Engineer: A tryptophan sits on a strand in the site we are looking at, on a type II toxin-antitoxin system RelE/ParE family toxin from unclassified Euryarchaeota.

The target sequence is: MAKPKLLGIDYAAEAAPVLEEWRRSAREGDGKEKRLAKAKLKSLATFETRAWTNPLTAGDPVAKDRWPGILVRDYGDDIPNLFRFELAERWRGYYSLVGEPGGARVWILYLWDHRMYSKQSGYSKK

The starting minibinder, 63 residues long, is: MKLYRESKEELIKEAKEELSKKQFENFLEALSAYGDLSLSSIAIIFNSVKRGFKFYPRDYIKR

Analyst: The structures and binding effects here are all computed, and none of these binders has been made or measured. Each candidate is compared with the incumbent, the best design so far.

Engineer: What happens with the binder mutations L37I, in the loop before helix 3, and A43G and S48H, within that helix?

Analyst: The predicted effect is negative. I37 stays as peripheral as the leucine, while G43 gives up most of alanine's contact with target D78. H48 keeps serine's hydrogen bond to the target's A13 backbone and also reaches its A12 and Y75. Glycine may destabilize the helix, or histidine may be too bulky, but the mutations cannot be separated.

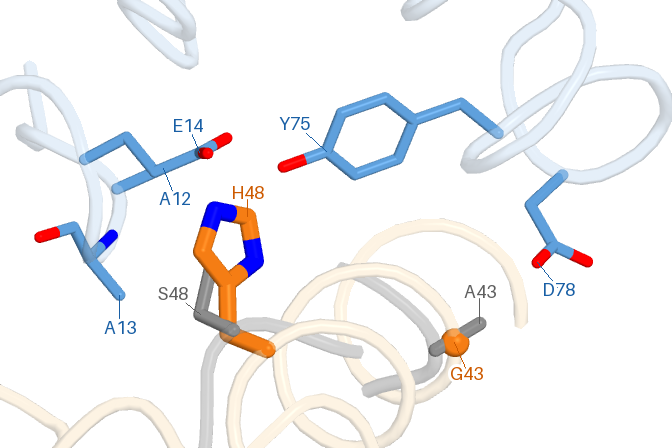
S48H and A43G near target A13, Y75 and D78, with old side chains gray, new ones orange and target residues blue. In every panel, a dashed line is a polar contact in that particular model; only those that persist from model to model count as bonds in the text.

Engineer: And Y34E alone, in helix 2?

Analyst: It has a negative predicted effect. Y34 hydrogen-bonds to target D10 and rests against target W107, whereas the glutamate version has no reliable modelled placement. Removing the ring and putting an acid beside D10 probably both hurt.

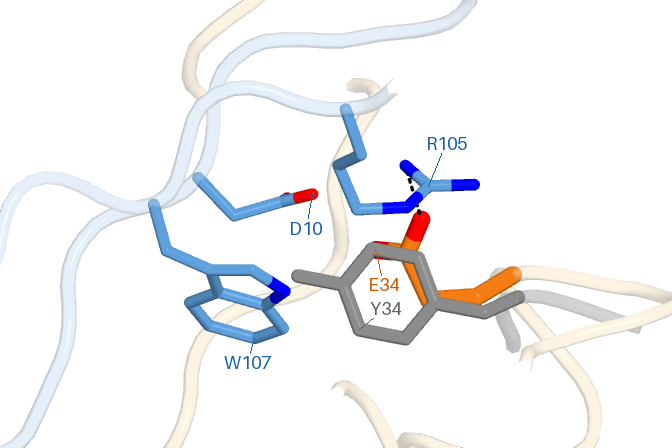
Y34E beside target D10, R105 and W107.

Engineer: How about S40V, N47H and S48D, all in helix 3?

Analyst: Here the predicted effect is positive, and this candidate becomes the incumbent. V40 trades serine's hydrogen bond to the target's D78 backbone for contact with its P80 and V98, a nonpolar patch that should suit valine. H47 keeps asparagine's contacts with target Y75 and D78 and adds a bond to the Y75 backbone. D48 still holds target A13 and now bonds to Y75 too. Binder I61 loses contact with target Y11, but the gains seem to outweigh that, with no single mutation owning the credit.

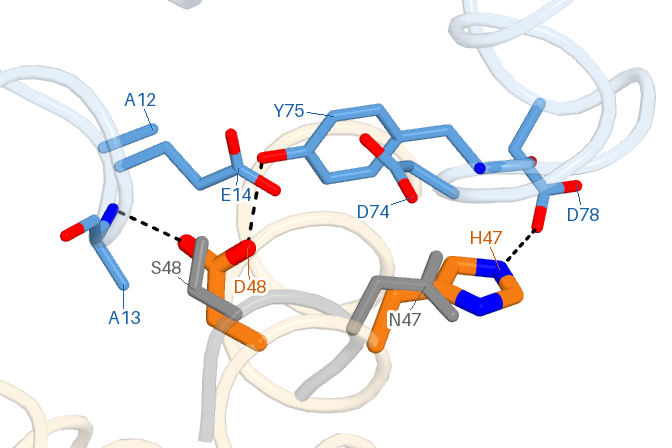
S48D and N47H with target A13, Y75 and D78.

Engineer: What of R5Q in the N-terminal loop, with S41N and I44H in helix 3?

Analyst: Strongly negative, by prediction. In the incumbent, R5 forms a salt bridge with target D78, S41 hydrogen-bonds to target E100 and W107, and I44 nestles among target Y75, I79 and W107. The candidate cannot be placed with confidence. A polar ring in that hydrophobic cluster is one plausible cause among several.

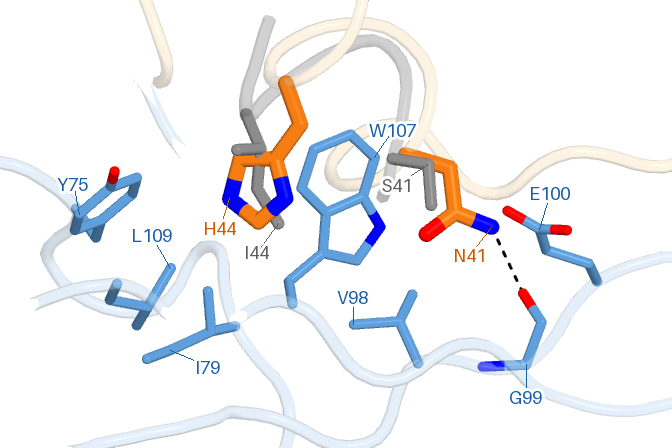
I44H and S41N among target Y75, I79, E100 and W107.

Engineer: Suppose the loop takes L37I and S38N, and helix 3 takes R51Q.

Analyst: The predicted effect is again large and negative, leaving no trustworthy pose. L37 makes little contact, but S38 hydrogen-bonds to target G99 and E100, and R51 forms salt bridges with target E14 and D74. Glutamine lacks the charge for those bridges, and asparagine may not fit where serine does.

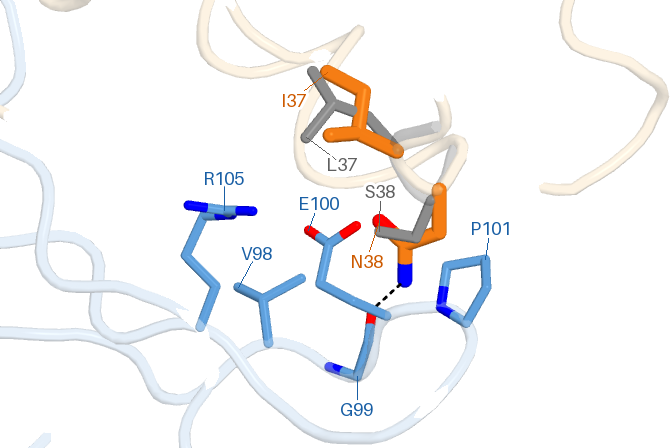
S38N and L37I near target G99, E100, P101 and R105.

Engineer: And M1K and K2E at the N-terminus, together with R51L?

Analyst: That set has a strongly negative predicted effect, with no dependable placement. M1 and K2 have little or no contact to lose. Leucine, however, can replace neither R51's salt bridges nor its hydrogen bond to target Y75. Both candidates lacking the arginine fare badly, which suggests it matters, though neither isolates it.

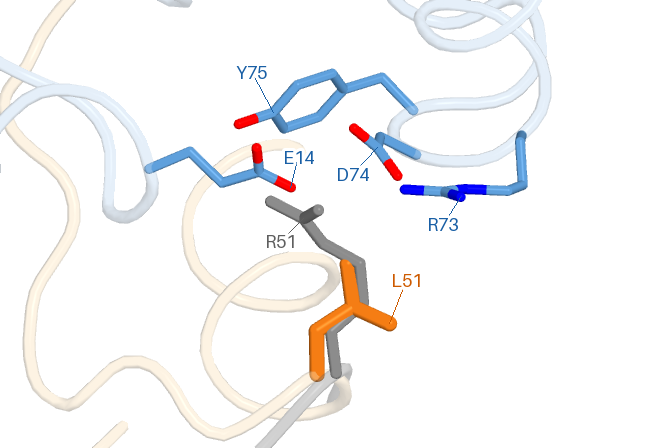
R51L laid onto the earlier design's pose, with target E14, R73, D74 and Y75.

Engineer: What do the loop mutations Y4T and F53Y do?

Analyst: Their predicted effect is roughly neutral, so the incumbent stays. Position 4 has no lasting contact either way. Y53 lies against target A13 and E14, as phenylalanine does, and adds a hydrogen bond to E14. That bond may gain little over bonding to water.

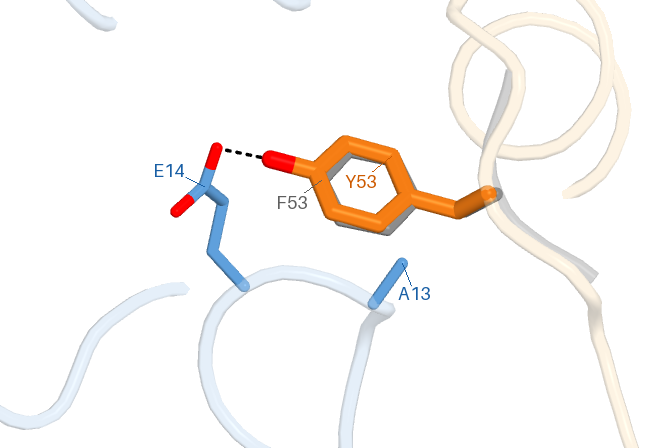
F53Y beside target A13 and E14.

Engineer: Take V40I and I45R in helix 3, plus F55K in the following loop.

Analyst: The predicted effect is heavily negative. I40 keeps valine's partners. R45 still meets target W107, but puts a charged group where isoleucine offers only hydrocarbon. K55 abandons phenylalanine's contact with that tryptophan and merely grazes target E20. Binder Y60 picks up target A16 and E20, apparently too little to offset the thinner nonpolar cover on W107.

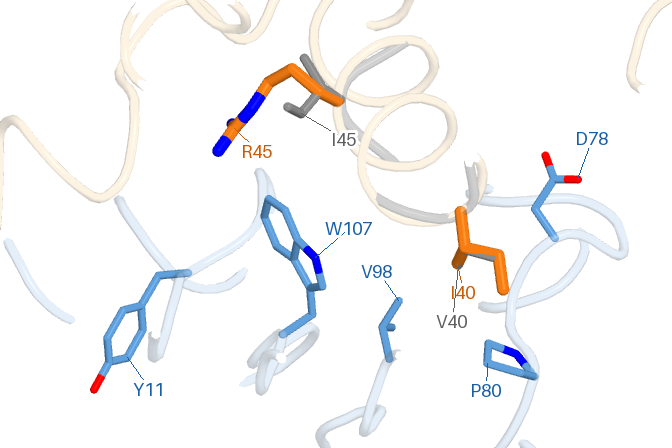
V40I and I45R with target P80, V98 and W107.

Engineer: What about D48E in helix 3, paired with F53Y?

Analyst: This pair comes out negative in the predictions. E48 keeps aspartate's bonds to target A13 and Y75 and also touches target A12, while Y53 bonds to target E14. The contacts do not explain the decline. Since histidine at 48 also appears in a losing candidate, a short side chain may fit best.

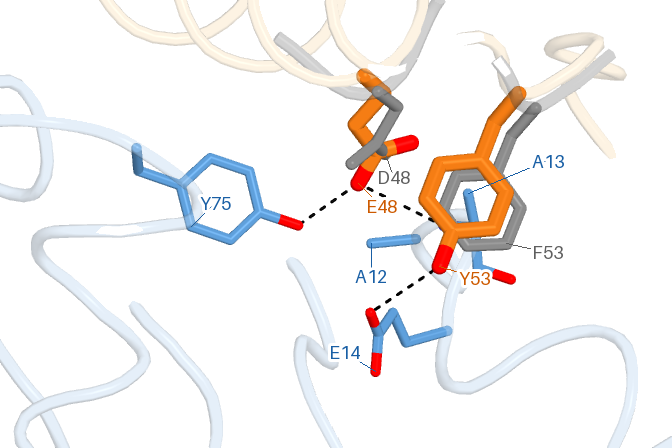
D48E and F53Y near target A12, A13, E14 and Y75.

Engineer: And A30V by itself, in helix 2?

Analyst: The predicted effect is positive, and V30 is carried forward. Neither residue makes steady contact with the target, and binder F53 even loses contact with target E14. Valine might improve packing within the binder, but the interface offers no explanation.

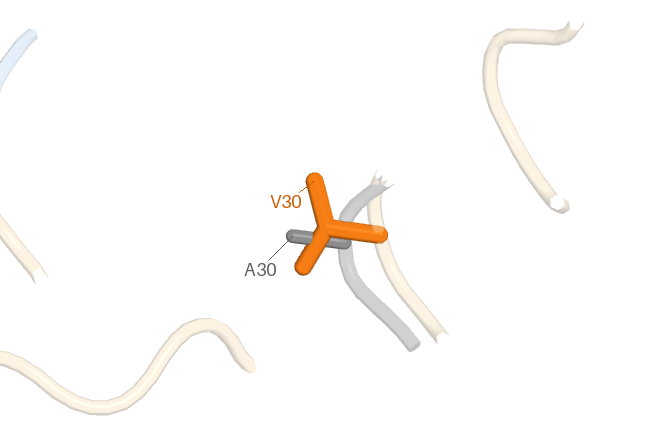
A30V, with no target residue close enough to be drawn.

Engineer: How do K2I and D36S in the loops fare, with V40S in helix 3?

Analyst: They have a large negative predicted effect, and the pose becomes uncertain. In the incumbent, K2 only brushes target D78, D36 leans on target P101, and V40 covers target P80 and V98. Serine would give up that nonpolar cover, but the starting design docks with S40, so the reversion may not be the whole cause.

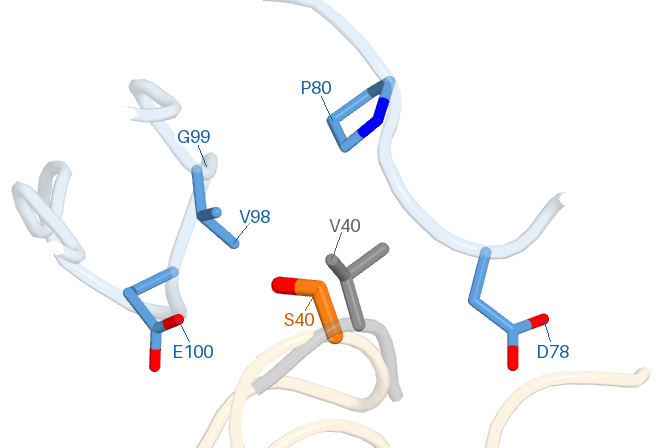
V40S laid onto the earlier design's pose, with target D78, P80 and V98.

Engineer: Consider L37A in the loop and S41R in helix 3.

Analyst: The predicted effect is sharply negative, with no convincing docked arrangement. L37 only skims the target, whereas S41 bonds to its E100 and W107. Arginine could in principle pair with E100, but it is probably too large for serine's place.

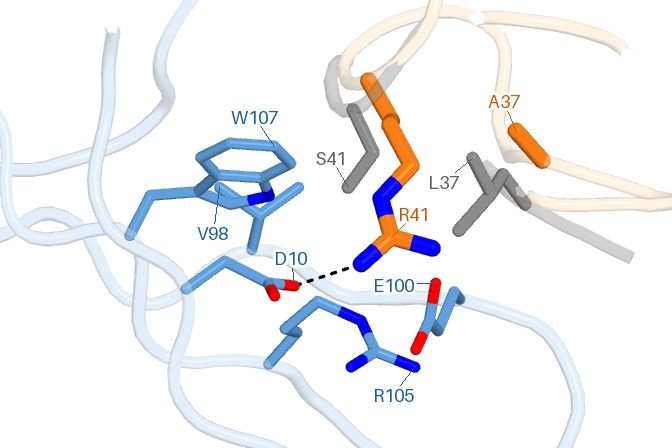
S41R and L37A near target E100, R105 and W107.

Engineer: What if F53Y comes with E6L, in the N-terminal loop?

Analyst: This time the predicted effect is positive, and both join the incumbent. Position 6 has no steady contact before or after. F53 by now rests on target A13, A16 and P17, and tyrosine keeps A13 and P17. Elsewhere, binder R58 gains a salt bridge to target E20, and binder Y4 meets target D78. The benefit may be indirect, and the earlier F53Y candidates argue against crediting tyrosine alone.

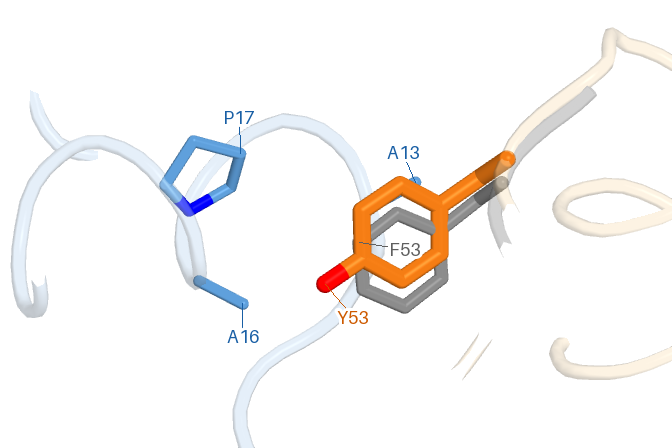
F53Y with target A13, A16 and P17.

Engineer: And I45D alone, in helix 3?

Analyst: Its predicted effect is strongly negative. I45 lies against target W107, and with aspartate the binder has no reliable pose. Together with the arginine candidate, this suggests the spot wants hydrocarbon and tolerates neither charge.

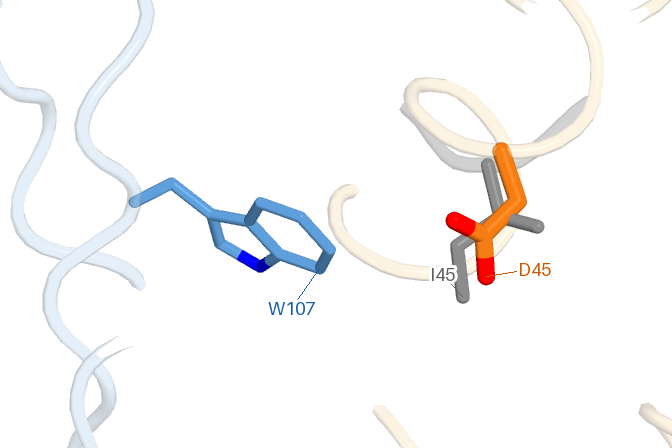
I45D beside target W107.

Engineer: What comes of Y4T in the loop, L31I in helix 2 and L39I in helix 3?

Analyst: A positive predicted effect, making this the new incumbent. Where tyrosine simply touches target D78, T4 also hydrogen-bonds to it through both backbone and side chain. Binder R63 gains a salt bridge to target D10. Positions 31 and 39 have no steady target contact, yet they may help shape the binder. T4 makes no such bonds in its earlier candidate, so context seems to matter.

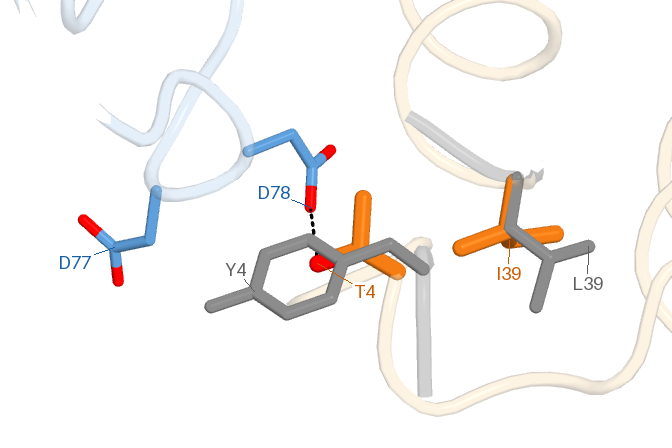
Y4T and L39I, with target D77 and D78.

Engineer: How about S41V alone, in helix 3?

Analyst: The predicted effect is negative, and by a wide margin. Valine touches target V98, E100 and W107 but cannot make serine's hydrogen bonds to the latter two. Binder S38 also loses a bond to E100, and binder R63 its bridge to target D10. With the asparagine and arginine candidates in mind, this position appears to need both small size and a hydroxyl.

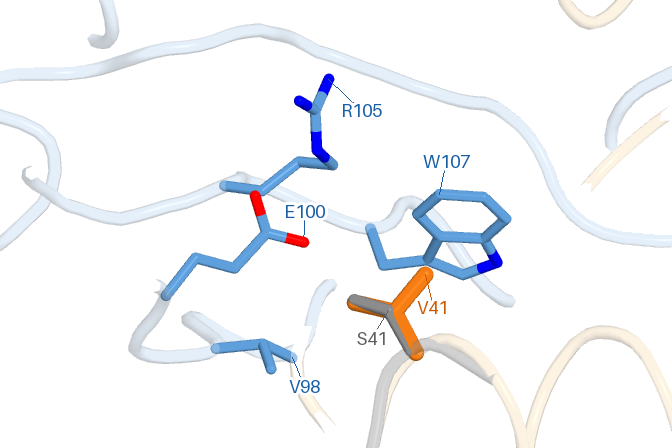
S41V among target V98, E100, R105 and W107.

Engineer: Which design is best overall?

Analyst: The incumbent carrying Y4T, E6L, A30V, L31I, L39I, S40V, N47H, S48D and F53Y. It is predicted to be far better than the start, with a confidently modelled interface.

Its sequence is: MKLTRLSKEELIKEAKEELSKKQFENFLEVISAYGDLSIVSIAIIFHDVKRGYKFYPRDYIKR

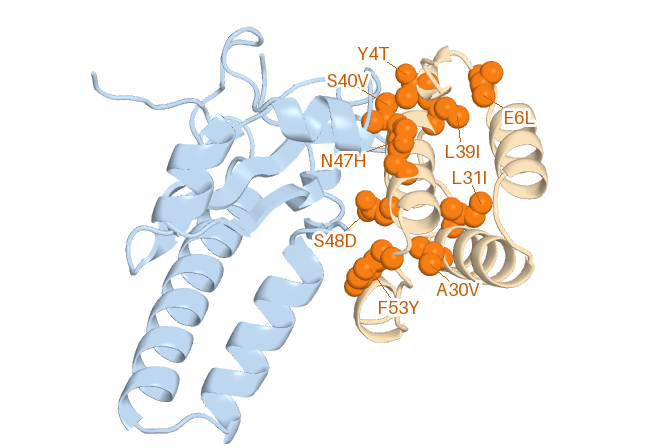
The whole final complex, with the target pale blue, the binder pale orange and side chains that differ from the start as orange spheres.

Engineer: So what does this target want from a binder?

Analyst: The predictions favor an interface carried by helix 3, with nonpolar I44 and I45 against target W107 and a serine at 41 bonding to that tryptophan and target E100. They also favor tyrosine at 34 beside target D10. Single mutations support the choices at 34, 41 and 45, as well as valine at 30, away from the interface.

On grouped evidence, they favor valine at 40 on target P80 and V98, serine at 38 by target G99 and E100, histidine at 47 and a short aspartate at 48 around target Y75, and arginine at 51 between target E14 and D74. Threonine at 4 can add bonds to target D78.

They disfavor charge at 45, an acid at 34, and a bulky or nonpolar residue at 41. Less certainly, they argue against a polar residue at 44, glycine at 43, larger side chains at 48 and losing the positive charge at 51.